# Fitting a nanobody to a DUF3168 protein

The surface this nanobody covers on its target, a DUF3168 domain-containing protein, is a stretch of β-strands bordered by loops and a short helical segment. It mixes greasy side chains with polar and charged ones.

The target sequence: MTFFAVRDEIAEKLKEIPEFLKIYTPLNSVGVTEMSQVTPSAHVNFVRIDKKASAGRGSVNQIGQQWAVTVACRNAQSQMTDGRAVSDEAGLLAEKVIELLPGWQPQASRTALEFISVRDGYSPGFAYITIIFESQKFI

The starting nanobody: QVQLVESGGGLVQPGRSLRLSCAASGYDFSDHFFAWYRQAPGKQRELVASISNEEGIEYADSVKGRFTISRDNGKNTVYLQMNSLKPEDTAVYYCNVIFFGYWGQGTQVTVSS

Folding the sequences together gives this model.
């Protein structure tokens, strides 16, 4: 199993939400810019590792890998002046992601994905919602 | 608790150089893309440069040949080298994690004689 195997499994799983016209990872987004991205879409990225436990005097470690799923929607009102846009469409899609992923176990994970947090983001003409999930792995 | 902290701004004379830094913390951003934006008073925020983790680099036409974006994933930091500065480059410069919509607080660059 590669270090990023769970990222790719999440991207595949997200295809079960047909409203996403594109599922991005760093592997398929080379040369994609904010303005050229397809929306509605999801972006899947690695976030961080948390050490959870160790045994064998530190020779066996349980880690949590955290993954971001970001819903991206283009705001029909691209004239907003402060560069912030939030759409009900992004919120509805974020809810679908939160219903789909928690409790599902990727093959590369020792446990089902755990929902960790959600945060909105913005840029001119776009609404973003990022949801963090965690998977477990031993190394 | 993602934080993006820009630094390196200041007041400089035309023709001089500055190097901006954006230090990211809380996440390992090696799997993420970054951009520098700027906003002059009374103007809309505009893209200056962007960088992916696979050498996808773009520049606004107004800065090509003068500005260079780079990244150091080991330091979780993105840079903007700004050479041959002009008064028109005066703005607040913002670091952004592309596709997340996360922004730093900005750093002021003022180019004036």
């Amino acid at each position: 199993m590669t270090f990023f195997a769970v990222r790719d499994e999440i991207a595949e799983k997200l295809k079960e939400i047909p409203e996403f016209l594109k599922i991005y990872t760093p592997l398929n987004s080379v040369g994609v810019t904010e303005m050229s991205q397809v929306t509605p879409s999801a972006h899947v990225n690695f976030v961080r590792i948390d050490k959870k436990a160790s045994a064998g005097r530190g020779s066996v470690n349980q880690i949590g890998q955290q993954w971001a799923v970001t819903v991206a929607c283009r705001n029909a009102q691209s004239q907003m002046t402060d560069g912030r846009a939030v759409s009900d469409e992004a919120g509805l899609l974020a809810e679908k992601v939160i219903e789909l992923l928690p409790g599902w176990q990727p093959q590369a994970s020792r446990t089902a994905l755990e929902f960790i947090s959600v945060r909105d983001g913005y840029s001119p003409g776009f609404a973003y919602i990022t949801i963090i999930f965690e998977s477990q792995k031993f190394i | 608790q993602v934080q993006l902290v820009e630094s390196g701004g200041g007041l400089v004379q035309p023709g001089r150089s500055l190097r901006l830094s954006c230090a990211a913390s809380g996440y390992d951003f090696s799997d993420h893309f970054f951009a520098w934006y700027r906003q002059a008073p009374g103007k809309q925020r505009e893209l200056v440069a962007s960088i992916s983790n696979e050498e996808g680099i773009e520049y606004a036409d107004s800065v090509k040949g003068r500005f260079t974006i780079s990244r150091d994933n080991g330091k979780n930091t993105v840079y903007l080298q700004m050479n041959s500065l002009k008064p028109e480059d005066t703005a607040v410069y913002y670091c952004n994690v592309i596709f997340f919509g996360y922004w730093g607080q900005g750093t002021q660059v003022t180019v004036s004689s």

Residues are numbered sequentially along each chain, without an antibody numbering scheme. Every structure and outcome here comes from a computer model's predictions, and nothing is measured. Each candidate mutates the baseline, the best design up to that point, and is compared with it.

## CDR1 against the strands

Is D28T/H32F bad news for binding? No, predicted binding rises, and this candidate becomes the baseline. Both CDR1 positions keep their partners: T28 lies against the target's F46 and hydrogen-bonds backbone to backbone with V47, while F32 rests on the target's N45. The binder's D31 actually loses its salt bridge to target R7 and its hold on N45. Less polar side chains may be easier to bury here, but the contacts don't explain the gain.

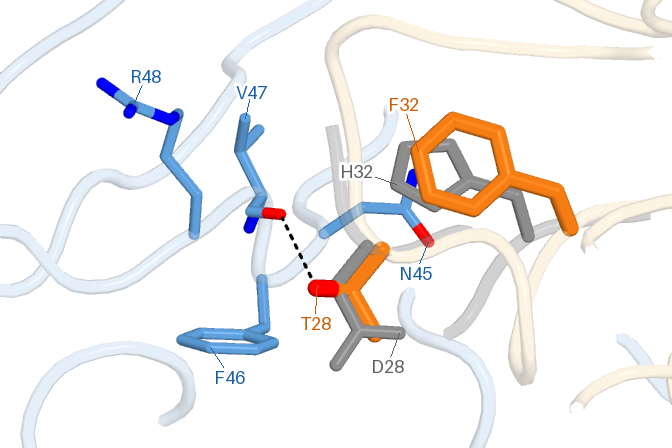
D28T/H32F beside target N45, F46, V47 and R48, with old side chains gray, new ones orange and target residues blue. Here and below, any dashes link polar atoms that lie close in one sampled model; some don't hold up in repeat predictions, and the text doesn't count them.

## CDR3 and its neighbors

Does the I57T/I98P candidate gain or lose affinity? It loses a great deal of predicted affinity. Position 57 in CDR2 makes no steady contact either way. In CDR3, proline gives up isoleucine's faint touch on target E34, and the binder's F100 slips off target A68. Proline restricts the backbone and might reshape the loop, though these small changes hardly account for the drop.

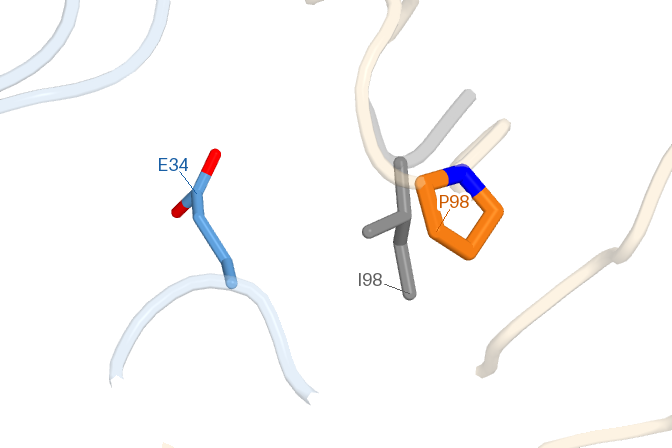
I98P near target E34.

Does I98P/F100L bring stronger binding than the baseline? No, modelled binding weakens. P98 again has no steady partner, and L100 meets the target's T70 where phenylalanine covered A68 and T130. In this pose, the altered loop seems to cover the strands less well.

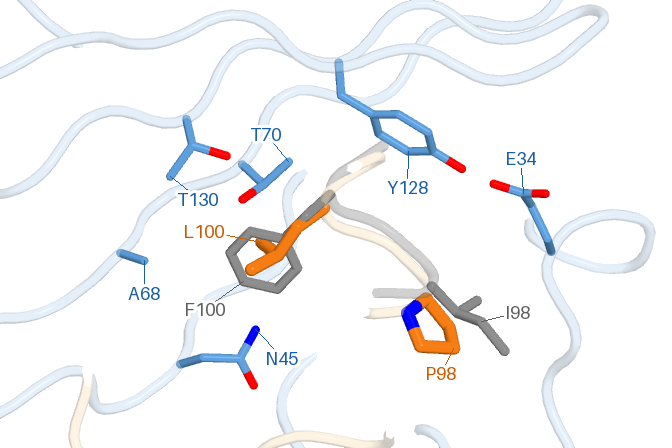
I98P/F100L among target E34, A68, T70 and T130.

Does F100W/G101F cost us anything? Yes, predicted binding falls sharply, and the model cannot place the binder with confidence. In the baseline, F100 sits on target A68 and T130, and G101 pairs its backbone with target Y122. Enlarging both neighbors may overcrowd the loop where it runs close to the target.

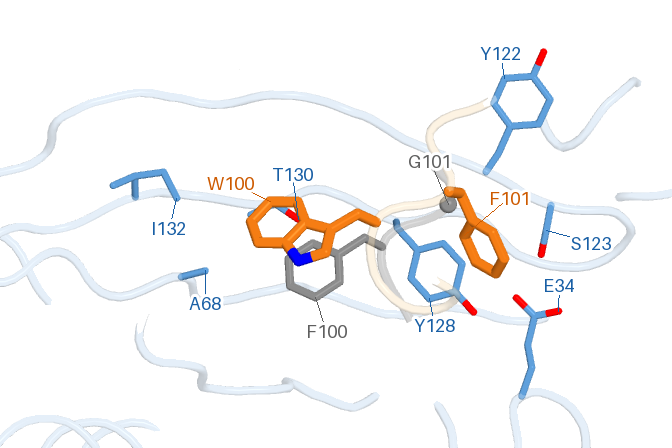
F100W/G101F laid onto the baseline pose, near target A68, Y122 and T130.

What would happen with F99K/Y102R? Binding would probably be much weaker, and again no reliable pose emerges. The baseline's F99 nestles among target V32, T33, E34, Q37 and H43, while its Y102 lies on target R119 and G121. The mutations trade both rings for flexible, positive side chains, which plausibly sacrifices packing and sets arginine against arginine.

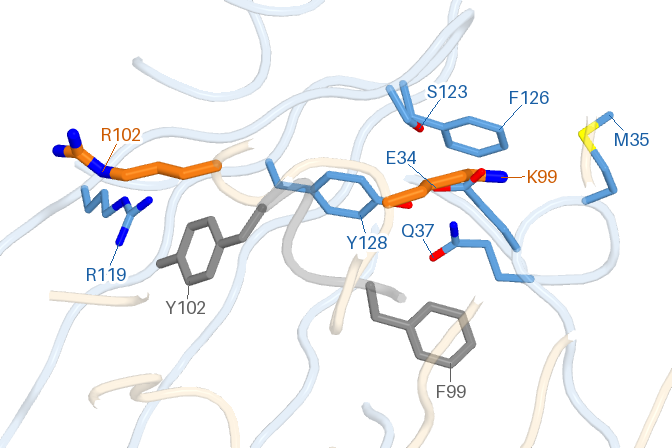
F99K/Y102R laid onto the baseline pose, near target E34, Q37 and R119.

Is F99V/F100L bad for binding? Yes, predicted binding suffers badly, and the binder's placement is uncertain. Valine and leucine stay hydrophobic but are smaller than the rings they replace. Together they may leave too little surface to span the target from its V32 loop to A68 and T130.

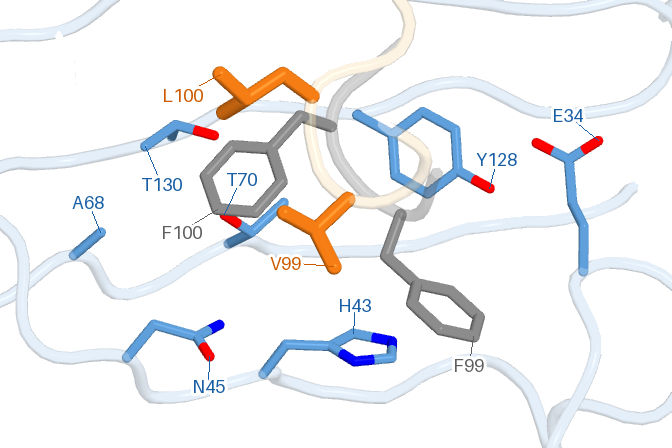
F99V/F100L laid onto the baseline pose, near target H43, A68 and T130.

## CDR1 and CDR3 across the site

Does D31K/I98M gain or lose affinity? Computed affinity drops steeply. In CDR1, position 31 exchanges target P26 for F4, while M98 only grazes target V32, T33 and E34. Lysine may be unwelcome so near the target's R7, and methionine adds little packing in return.

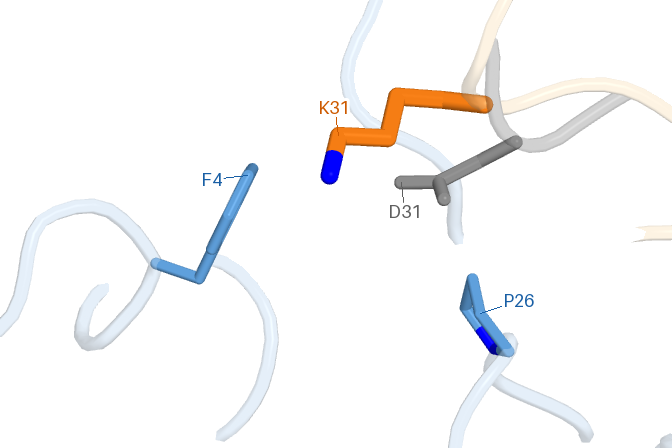
D31K near target F4 and P26.

Does D31G/I98P bind more strongly than the baseline? Yes, stronger binding is predicted, and both mutations carry forward. The pose shifts. G31 just brushes target N45, while P98 now pairs its backbone with target Y122 and packs against Y128. The binder's Y27 gains target R48, and its F32 gains V47 and A68, although F99 leaves target V32 and T33 and the binder's V2 loses a hydrogen bond to R119.

Since I98P also appears in losing candidates, its context evidently matters. Removing the side chain at 31 may let CDR1 settle closer to the strands.

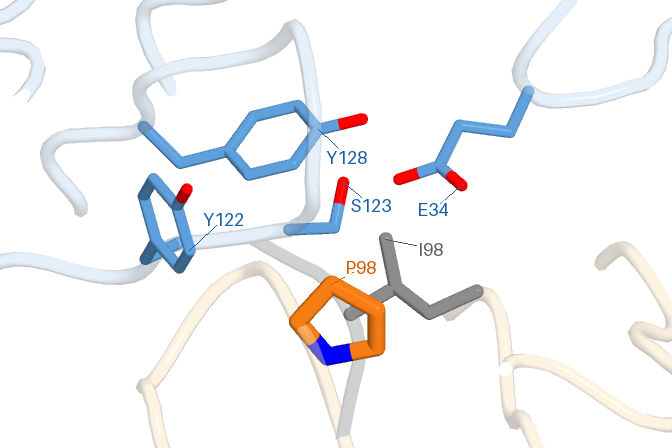
I98P near target E34, Y122 and Y128, with the old binder laid onto the new pose.

Does F100E/G101M cost us any binding? Yes, a large loss is predicted. F100 now lies across target R119, T130 and I132 and hydrogen-bonds to R119 through its backbone, whereas glutamate keeps only T130. M101 adds packing on target D120, G121 and Y122, but the binder's Y27 and F32 lose their newly gained contacts. A charge may fit poorly beside I132, or methionine may prop the binder away.

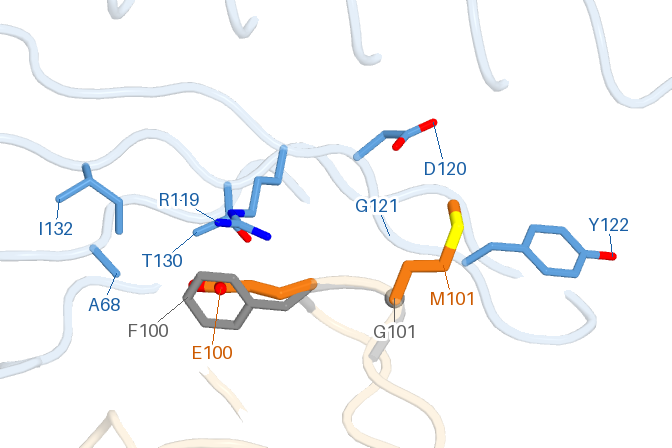
F100E/G101M among target R119, Y122, T130 and I132.

Suppose we introduce Y27F/E54V: what happens? Binding would likely weaken a lot. Y27 in CDR1 rests on target V47, R48 and I132, but phenylalanine merely skims V47. V54 in CDR2 packs on target V30 and hydrogen bonds appear elsewhere, yet the binder's F32, F33 and S52 all lose contacts. Tyrosine's hydroxyl may help seat the ring, though the mutation at 54 could also be responsible.

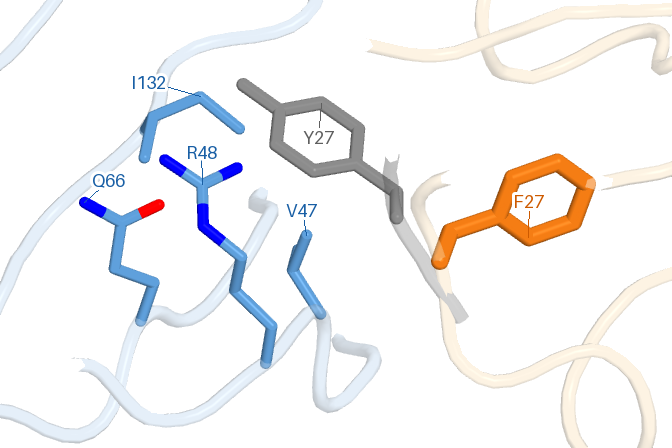
Y27F near target V47, R48 and I132.

Is F33W/F100L bad news? No, modelled binding improves, giving a new baseline. In CDR1, F33 reaches target T33 and E34, and the larger tryptophan extends to V32, Q37 and H43, a patch the binder's F99 covered in the earlier pose. L100 keeps the backbone bond to target R119 and the packing on T130, and framework Y37 gains target Y122. Tryptophan's breadth is an appealing explanation, but neither mutation is tested alone.

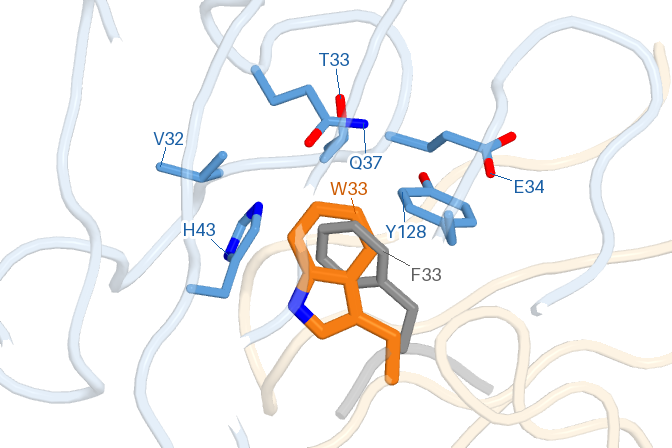
F33W among target V32, T33, E34, Q37 and H43.

Does I57T/P98I gain or lose affinity? Neither: predicted affinity is about the same, so the baseline stays. Position 57 lightly touches target T33 with either side chain. I98 reproduces proline's backbone bond to target Y122 and its packing on Y128, suggesting that this pose does not strictly need proline.

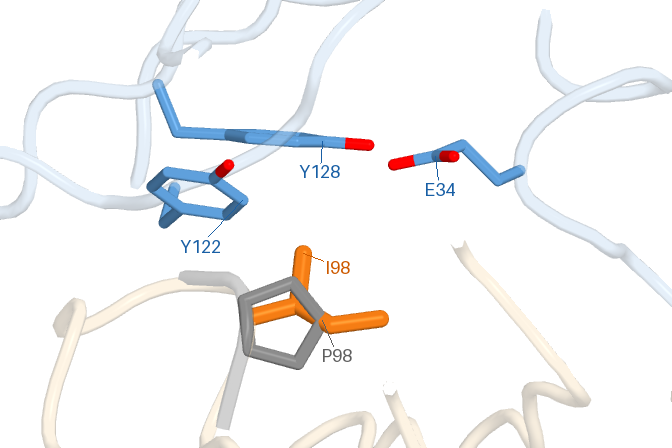
P98I near target E34, Y122 and Y128.

Does P98L/L100F strengthen binding? No, it is predicted to be far weaker. F100 regains packing on target R119 and I132, but L98 meets target E34 instead of Y122 and Y128, and framework Y37 also loses Y122. Because phenylalanine at 100 served earlier baselines, the lost hold on those tyrosines looks the likelier cause.

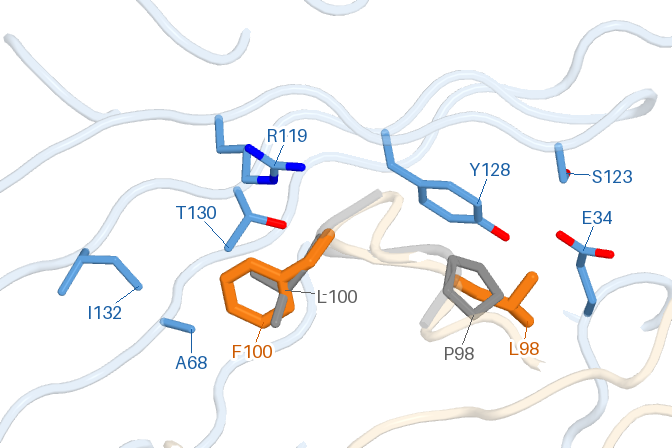
P98L/L100F among target E34, R119, Y128, T130 and I132.

## CDR2 and the surrounding loops

Does E58S/F99V cost us anything? Yes, computed binding falls a long way. E58 in CDR2 packs on target T33 and M35 and hydrogen-bonds to T33 and the M35 backbone, while the short serine holds nothing steadily. V99 keeps target T70, Y128 and the backbone bond to T130 but misses H43. The binder's W33, Y37 and P98 shed contacts too, so shortening both side chains seems to loosen the wider interface.

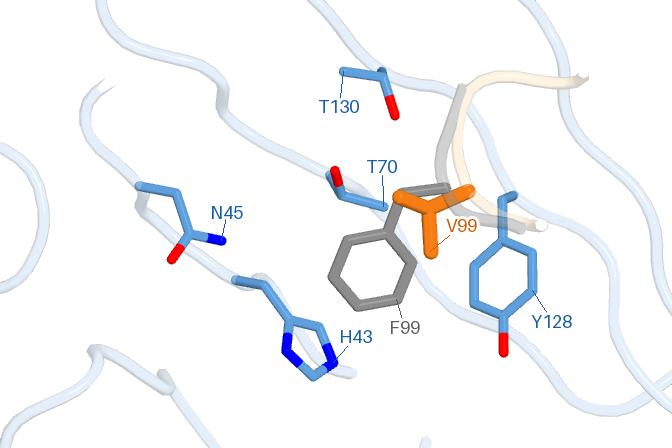
F99V among target H43, T70, Y128 and T130.

What would N53Q/I57Y do? Probably very little to binding, and the baseline stands. The longer Q53 in CDR2 hydrogen-bonds to target S29, while Y57 still only grazes target T33. Meanwhile the binder's E58 comes close to the like-charged target E34, and W33 loses target V32. Gains and losses may cancel, or bonds at the rim may be worth little.

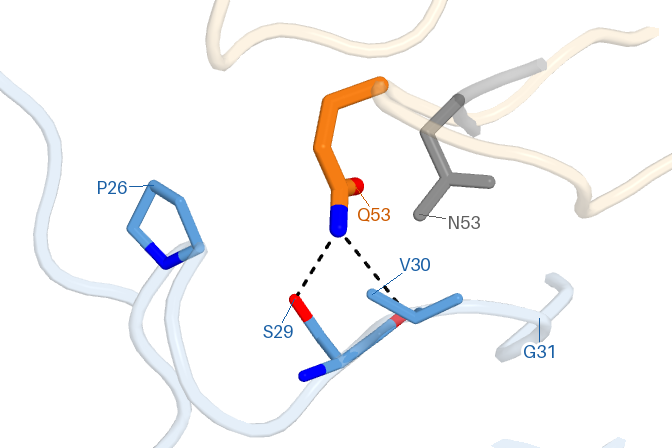
N53Q near target P26, S29, V30 and G31.

Is S52W/N96D bad for binding? Yes, predicted binding suffers. S52 in CDR2 hydrogen-bonds to the backbone of target V32. Tryptophan instead packs on target V32, T33 and H43, while the binder's W33 loses V32, Q37 and H43, so the two rings appear to compete for one patch. At the base of CDR3, D96 touches target Y122 as lightly as asparagine does.

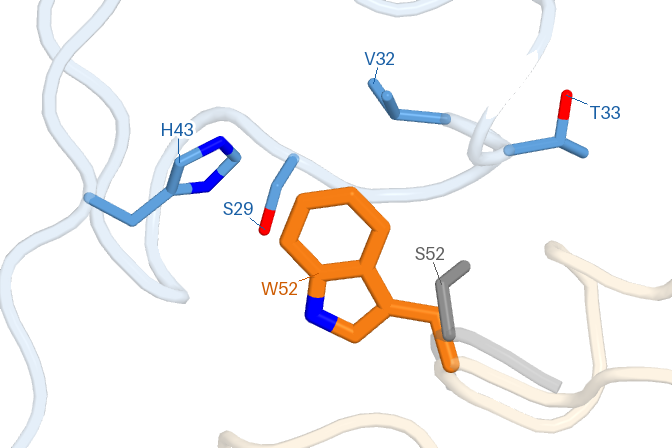
S52W among target S29, V32, T33 and H43.

Does G31Y/Y102R gain or lose affinity? It loses heavily in the prediction. Y31 packs on target N45, V47 and A68, but the binder's F32 loses N45, and T28 loses both target F46 and its backbone bond to V47. The new ring seems to displace its neighbors. In CDR3, Y102's packing and hydrogen bond with target R119 give way to two positive charges side by side, and new contacts elsewhere do not compensate.

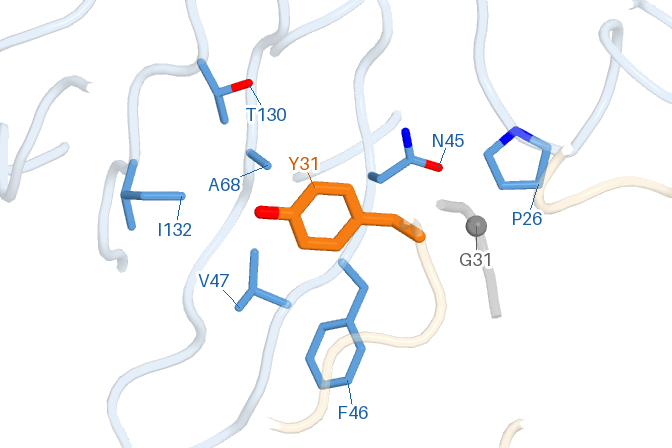
G31Y among target N45, F46, V47 and A68.

## What this target wants

The best design overall carries D28T/D31G/H32F/F33W/I98P/F100L. Its predicted binding is far better than the starting nanobody's, and the model is confident in the interface.

The final sequence: QVQLVESGGGLVQPGRSLRLSCAASGYTFSGFWFAWYRQAPGKQRELVASISNEEGIEYADSVKGRFTISRDNGKNTVYLQMNSLKPEDTAVYYCNVPFLGYWGQGTQVTVSS

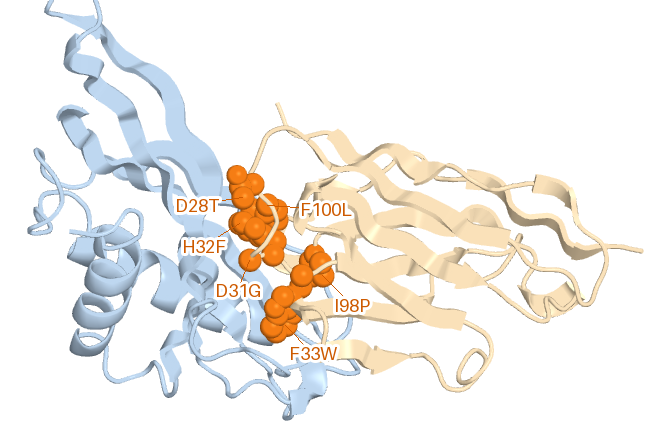
The final complex, with the target pale blue, the binder pale orange and side chains that differ from the start as orange spheres.

Since mutations come in pairs, preferences at single positions are inferences. In CDR1, the predictions favor aromatics around a small residue: Y27 on target V47 and R48, F32 on target N45, V47 and A68, and W33 on the patch between target V32 and H43. Glycine at 31 appears to leave room for this, with T28's backbone paired to target V47.

In CDR3, they favor proline or isoleucine at 98 against target Y122 and Y128, and phenylalanine at 99 on target H43, T70 and Y128. Position 100 suits a hydrophobic residue on target T130, with leucine in the best combination. Glycine stays at 101, and tyrosine at 102 meets target R119. Framework Y37 and W103 add packing on target Y122.

In CDR2, the predictions favor a small hydrogen-bonding residue at 52 and glutamate's reach at 58 toward target T33 and M35, while 53 and 57 look tolerant in the final pose. They disfavor bulk at 31, 52 and 101, a smaller or charged residue at 99, a negative charge at 100 and a positive one at 102. Above all, they favor side chains that add contact while leaving their neighbors in place.